Designing a nanobody against a bacterial RelE/StbE family toxin

An arginine on one of the helices of this addiction module toxin, a bacterial protein of the RelE/StbE family, lies within reach of two of the nanobody's binding loops. Around it are lysines, an aspartate, hydrophobic side chains and the edge of a β-strand. Nothing here has been assayed: all structures and effects on binding are a model's predictions.

Target sequence: MKYNVELSDRFKREFKKLDKYTQKIIRSWIDKNLVGTENPRQYGKGLTANRSGQWRYRIGDYRLICQIEDSELIILALSVGHRR

Starting nanobody: QVQLVESGGGSVQAGGSLRLSCAASGKTEFINYLGWFRQAPGKEREGVAALQTFDGRTYYADSVKGRFTVSLDNAKNTVYLQMNSLKPEDTALYYCAALESLRPDRLNPSIYDYWGQGTQVTVSA

Residues are numbered sequentially along each chain, not by an antibody scheme. At the outset, the binder's CDR1 and CDR2 loops meet the target's helices on either side of that arginine, Arg27, while CDR3 runs along the strand bearing the target's Asn4, Val5 and Glu6. Each variant is made from the running best, initially the starting nanobody, and compared with it.

Variant 1. Mutating phenylalanine 54 to isoleucine, in CDR2, diminishes predicted affinity relative to the running best. The binder's Phe54 rests against the target's Arg27, Ser28 and Asp31, whereas with Ile54 the nanobody cannot be placed reliably. A flat ring may cover this helix surface better than a branched side chain does. Phe54 stays.

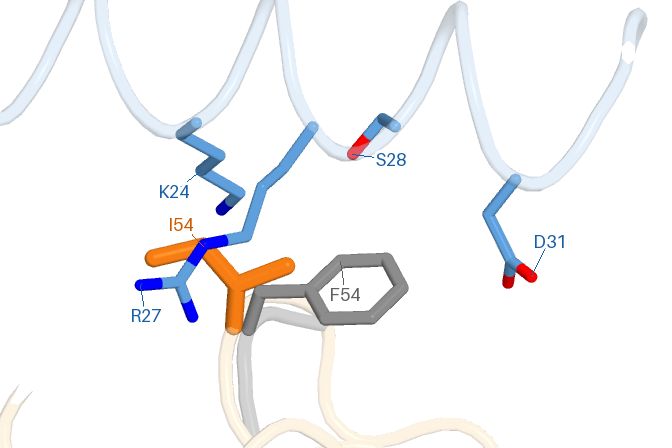
Phenylalanine 54 to isoleucine near the target's Arg27, Ser28 and Asp31, with the old side chain gray, the new one orange and target residues blue. These views use one predicted model apiece and draw its polar contacts as dashes; a bond that most other predictions lack is treated as absent in the text.

Variant 2. Upon mutation of arginine 106 to leucine, in CDR3, the complex is predicted to form about as readily. The salt bridge to the target's Asp31 disappears, Leu106 finds no lasting partner, and the binder's Leu102 loses touch with the target's Val35. The bridge seems to be worth little, as is common where water competes for the charges. The running best is unchanged.

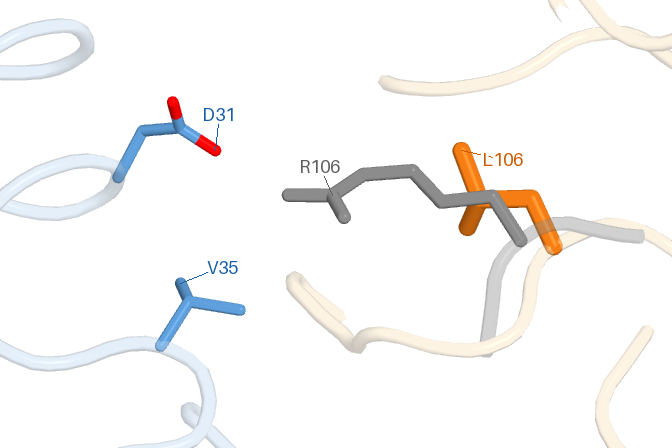
Arginine 106 to leucine, with the target's Asp31 and Val35.

Variant 3. With arginine 103 to asparagine included in CDR3, the binder is expected to outbind the running best. Both side chains lie against the target's Asn4, and the binder's Pro104 now touches that residue too. The shorter side chain may let the loop settle closer to the strand. This variant becomes the running best.

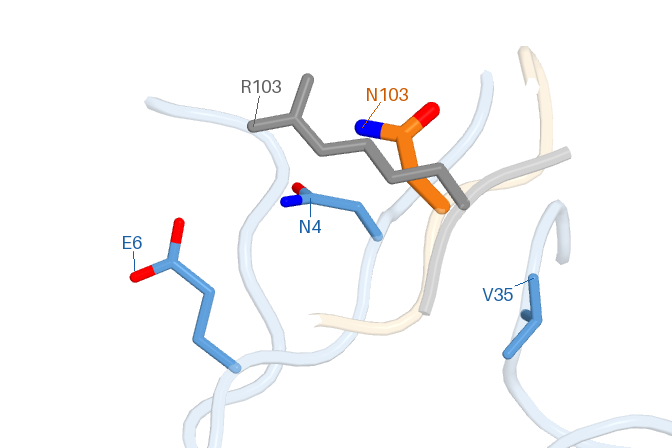
Arginine 103 to asparagine, with the target's Asn4, Glu6 and Val35.

Variant 4. Phenylalanine 54 to leucine, set against the running best, is predicted to bind far more weakly. The ring's contacts with the target's Arg27 and Asp31 give way to an uncertain binding arrangement. Leucine is hydrophobic too, so that property alone appears insufficient here. The mutation is dropped.

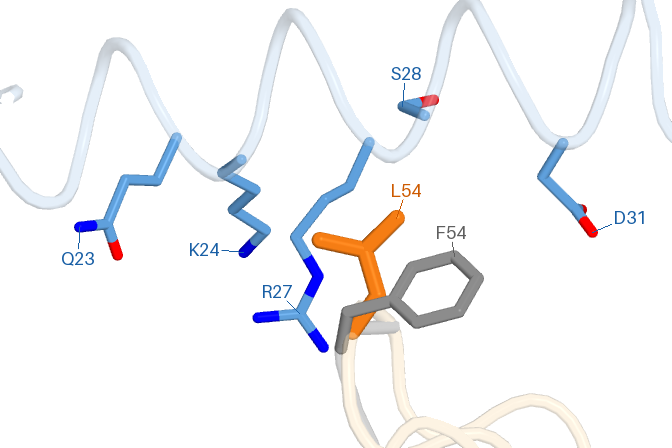
Phenylalanine 54 to leucine, with the target's Lys24, Arg27, Ser28 and Asp31.

Variant 5. Phenylalanine 54 to tyrosine together with aspartate 55 to asparagine leaves computed affinity greatly diminished. The pair keeps a ring at position 54 and removes a negative charge close to the target's Asp31, yet no dependable model of the complex emerges. The added hydroxyl may fit poorly, or Asp55 may support CDR2; this variant cannot separate the two. Neither mutation is kept.

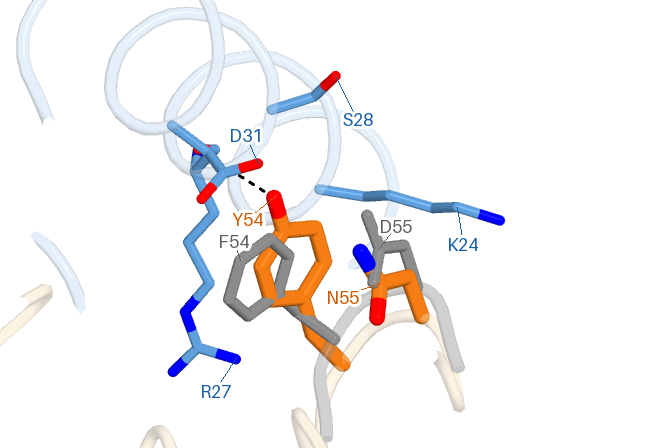
Phenylalanine 54 to tyrosine and aspartate 55 to asparagine, with the target's Arg27, Ser28 and Asp31.

Variant 6. Upon mutation of proline 104 to serine, in CDR3, the complex is predicted to form much more readily. Pro104 touches the target's Asn4, Val35 and Gly36, whereas Ser104 hydrogen-bonds to Asn4 through both backbone and side chain. The binder's Asn103 also gains a hydrogen bond to Asn4, although its Leu102 loses contact with the target's Val35. Serine has the backbone NH and hydroxyl that proline lacks, which plausibly suits this polar strand. This is the new running best.

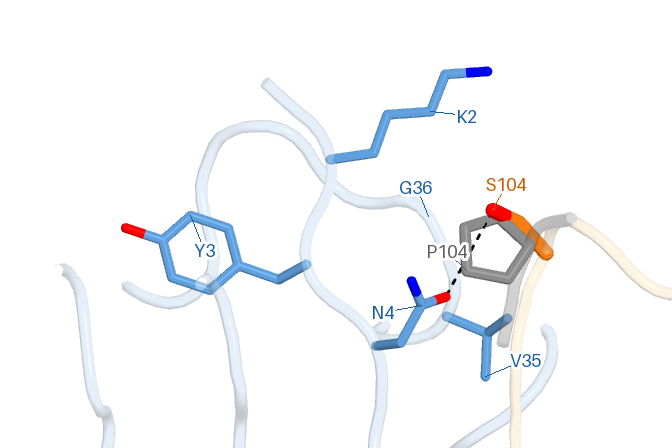
Proline 104 to serine, with the target's Asn4, Val35 and Gly36.

Variant 7. Carrying both leucine 102 to tyrosine and arginine 106 to glutamine in CDR3, the binder is expected to track the running best closely. Tyr102 keeps leucine's backbone hydrogen bond with the target's Val5 and its contact with Ile30, adds packing with Val5, Leu7, Arg27 and Val35, and hydrogen-bonds to Arg27. Gln106 gives up the salt bridge to the target's Asp31, which instead bonds to the binder's Gln52. The binder's Phe54 gains contact with the target's Ser28, but its Asn32 and Asn103 lose hydrogen bonds to Arg27 and Asn4, respectively. Gains and losses may cancel, and the pair is not adopted.

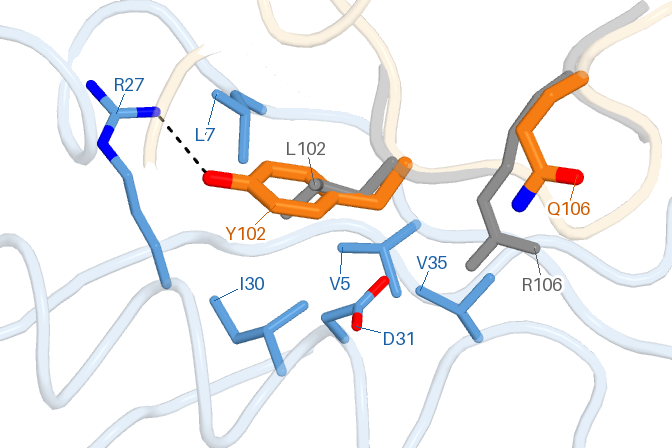
Leucine 102 to tyrosine and arginine 106 to glutamine, with the target's Val5, Leu7, Arg27, Ile30, Asp31 and Val35.

Variant 8. Isoleucine 31 to threonine, in CDR1, gives far weaker predicted binding than the running best. Neither side chain makes persistent contact with the target, so the contacts do not explain the result. The binder's Ile31 may help shape its loop from within, and it is retained.

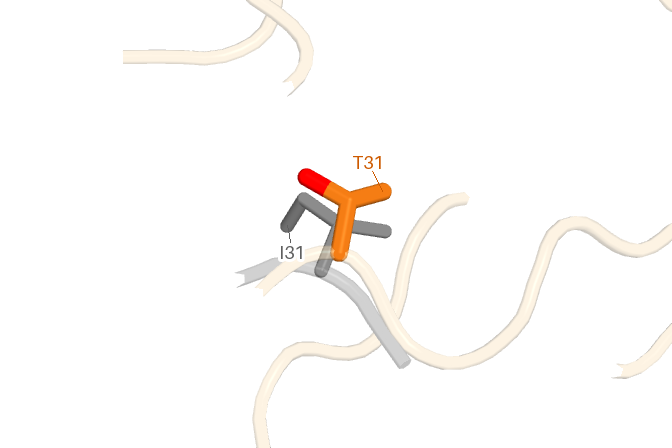
Isoleucine 31 to threonine, with no target residue close enough to be drawn.

Variant 9. With phenylalanine 30 to glutamate, in CDR1, modelled affinity is greatly diminished. The binder's Phe30 lies against the target's Lys12 and Phe15, while Glu30 only forms a salt bridge with Lys12. An ion pair apparently cannot replace nonpolar contact with an aromatic ring and a lysine's hydrocarbon stem. The mutation is discarded.

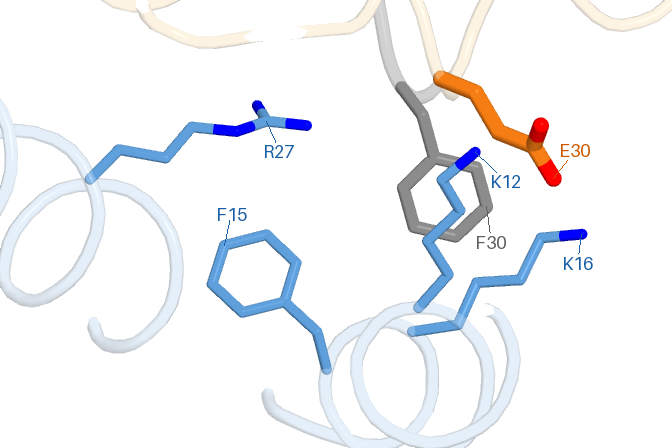
Phenylalanine 30 to glutamate, with the target's Lys12, Phe15 and Lys16.

Variant 10. Upon mutation of leucine 102 to tyrosine alone, the complex is predicted to form less readily. Tyr102 again keeps the backbone bond with the target's Val5 and spreads over Leu7, Arg27, Ile30 and Val35, but makes no hydrogen bond to Arg27. The binder's Phe54 gains the target's Ser28, while its Asn103 loses the bond to Asn4. The larger ring may disturb the loop, a cost that Gln106 appears to offset in variant 7. Leu102 stays.

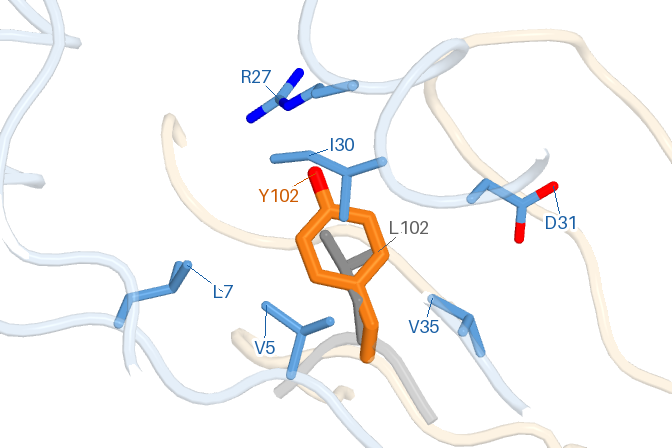
Leucine 102 to tyrosine, with the target's Val5, Leu7, Arg27, Ile30 and Val35.

Variant 11. As long as glutamate 100 to glutamine is included in CDR3, the binder is expected to fall far short of the running best. Glu100 forms a salt bridge with the target's Lys12, whereas Gln100 only grazes Lys12 and Leu7. The binder's Asn103 also loses its bond to the target's Asn4. Because glutamine is nearly the same shape as glutamate, the charge is probably what matters. Glu100 is kept.

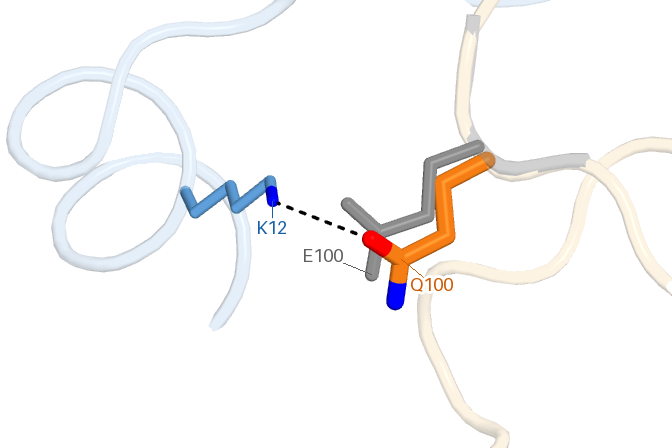
Glutamate 100 to glutamine, with the target's Lys12.

Variant 12. Serine 101 to arginine, in CDR3, is computed to bind much more weakly than the running best. Ser101 hydrogen-bonds to the target's Glu6, but Arg101 merely leans against it, forming no salt bridge despite the opposite charge. The bond between the binder's Asn103 and the target's Asn4 is lost too. A short hydroxyl side chain seems better matched to this close approach, and Ser101 remains.

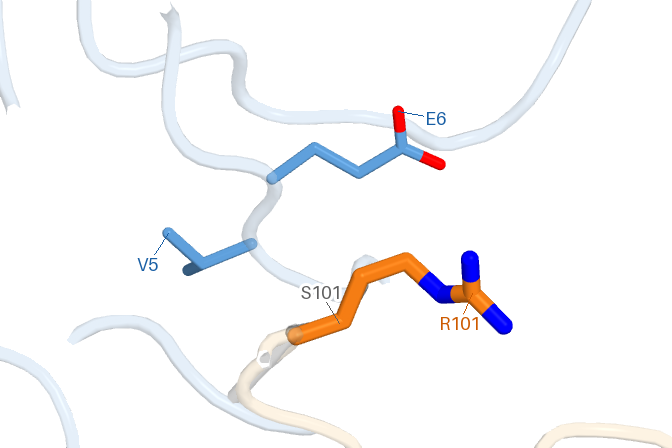
Serine 101 to arginine, with the target's Val5 and Glu6.

Variant 13. Phenylalanine 54 to threonine sharply diminishes predicted affinity. With a small polar side chain replacing the ring that covers the target's Arg27 and Asp31, the nanobody's position is again unresolved. This fits a need for a broad, flat surface there. The running best stands.

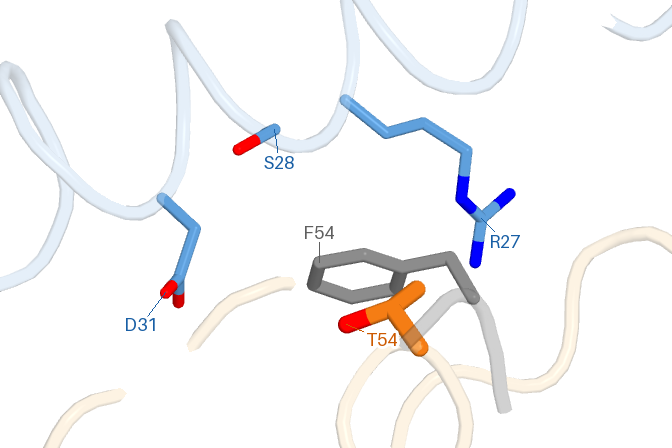
Phenylalanine 54 to threonine, with the target's Arg27, Ser28 and Asp31.

Variant 14. Upon mutation of phenylalanine 30 to glutamine and asparagine 103 to threonine, the complex is predicted to form far less readily. The original residues supply packing with the target's Lys12 and Phe15 and a hydrogen bond to Asn4, respectively; the variant cannot be positioned with any certainty. A polar residue at position 30 is a plausible cause, given variant 9, but Thr103 may contribute. Both are set aside.

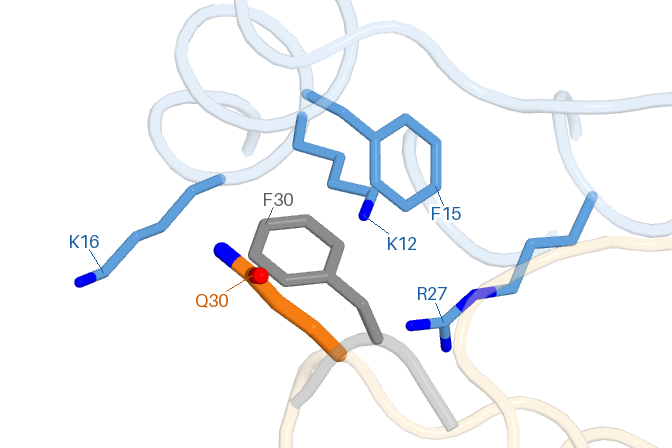
Phenylalanine 30 to glutamine, with the target's Lys12, Phe15 and Lys16.

Variant 15. With phenylalanine 30 to leucine and asparagine 103 to tyrosine included, the binder is expected to outbind the running best. Leu30 preserves contact with the target's Lys12 and Phe15 and extends it to Lys16. Tyr103 lies across the target's Asn4 and Glu6, trading a hydrogen bond to the former for one to the latter, while the binder's Ser104 loses its side-chain bond to Asn4. Either mutation could account for the gain. Both enter the running best.

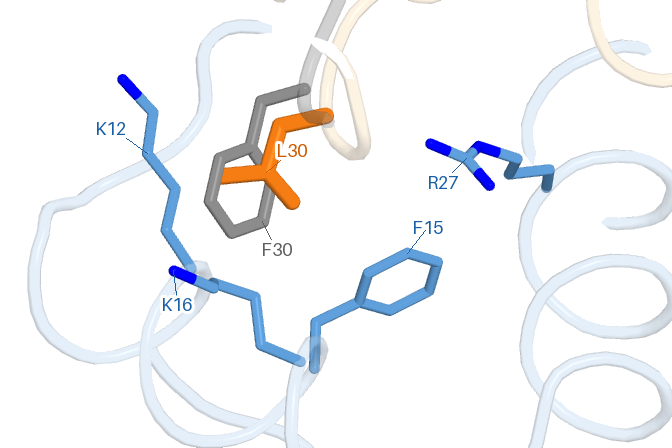
Phenylalanine 30 to leucine, with the target's Lys12, Phe15 and Lys16.

Variant 16. Tyrosine 103 to histidine, against the running best, is weaker in predicted binding. His103 touches and hydrogen-bonds to the target's Asn4, and the binder's Ser104 regains its side-chain bond there. However, the tyrosine's contacts with the target's Glu6 vanish, as does the packing of the binder's Ser101 against it. Reaching Glu6 thus appears worth more than further bonding to Asn4. Tyr103 stays.

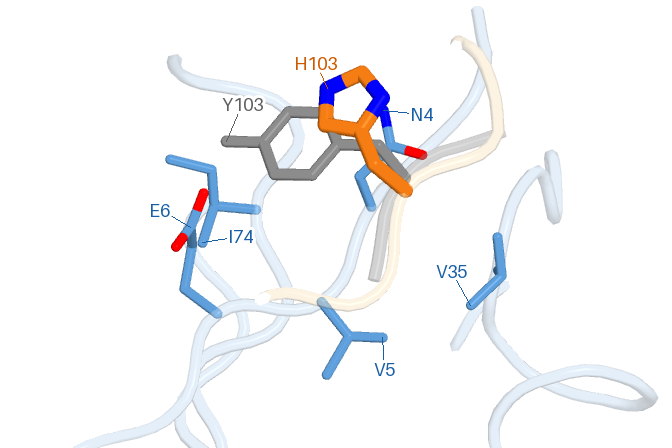
Tyrosine 103 to histidine, with the target's Asn4, Val5 and Glu6.

Variant 17. Asparagine 32 to serine, in CDR1, improves predicted affinity over the running best. Both residues hydrogen-bond to the target's Arg27, but with serine the backbone of the binder's Leu30 does so as well. The binder's Leu102 regains the target's Val35, and its Ser104 recovers the side-chain bond to Asn4, although its Glu29 loses a salt bridge with the target's Lys16. The smaller side chain may let CDR1 sit closer around the arginine. The mutation is carried forward.

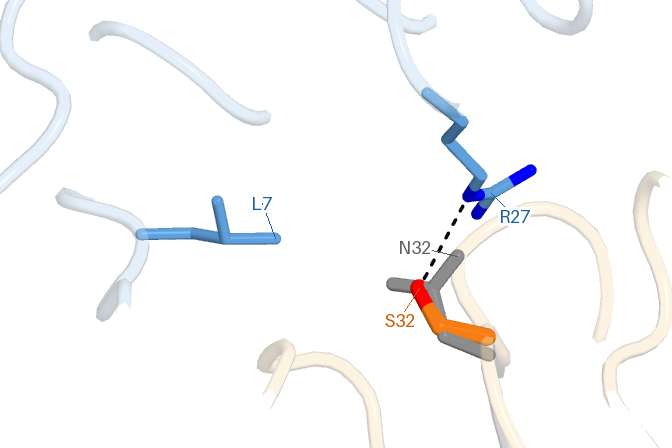
Asparagine 32 to serine, with the target's Leu7 and Arg27.

The best design overall is variant 17, which differs from the start at Leu30, Ser32, Tyr103 and Ser104. It is predicted to bind far better than the starting nanobody, through a confidently modelled interface.

Final nanobody: QVQLVESGGGSVQAGGSLRLSCAASGKTELISYLGWFRQAPGKEREGVAALQTFDGRTYYADSVKGRFTVSLDNAKNTVYLQMNSLKPEDTALYYCAALESLYSDRLNPSIYDYWGQGTQVTVSA

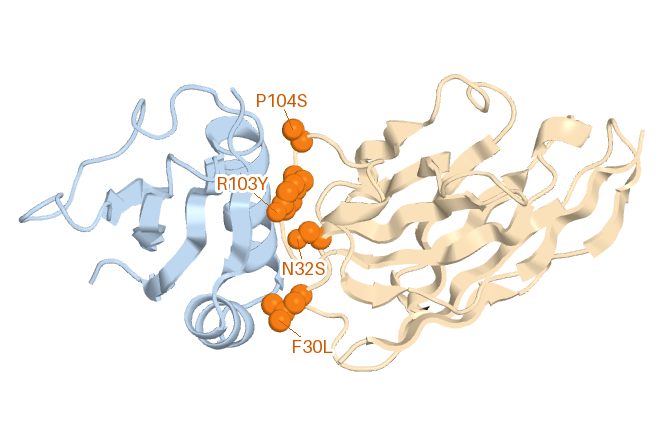
The final complex, with the target pale blue, the binder pale orange and the side chains that differ from the start as orange spheres.

Along the target's strand, the predictions favor a CDR3 with small Ser101 bonding to Glu6, Leu102 pairing with the Val5 backbone and touching Ile30 and Val35, Tyr103 spanning Asn4 and Glu6, and Ser104 bonding to Asn4. On the target's helices, they favor a negative charge at binder position 100 for Lys12, a hydrophobic residue at position 30 beside Lys12 and Lys16, a small hydrogen-bonding residue at position 32 for Arg27, and phenylalanine at position 54 over Arg27, Ser28 and Asp31.

The same predictions argue against replacing the binder's Phe54 with aliphatic or small polar residues, neutralizing Glu100, or placing glutamate at position 30, arginine at 101 or proline at 104. They also disfavor tyrosine at 102 on its own and threonine in place of Ile31, even though that residue has no lasting contact with the target. Salt bridges are best judged individually: the one to the target's Lys12 from Glu100 appears important, while the one to its Asp31 from Arg106 appears dispensable.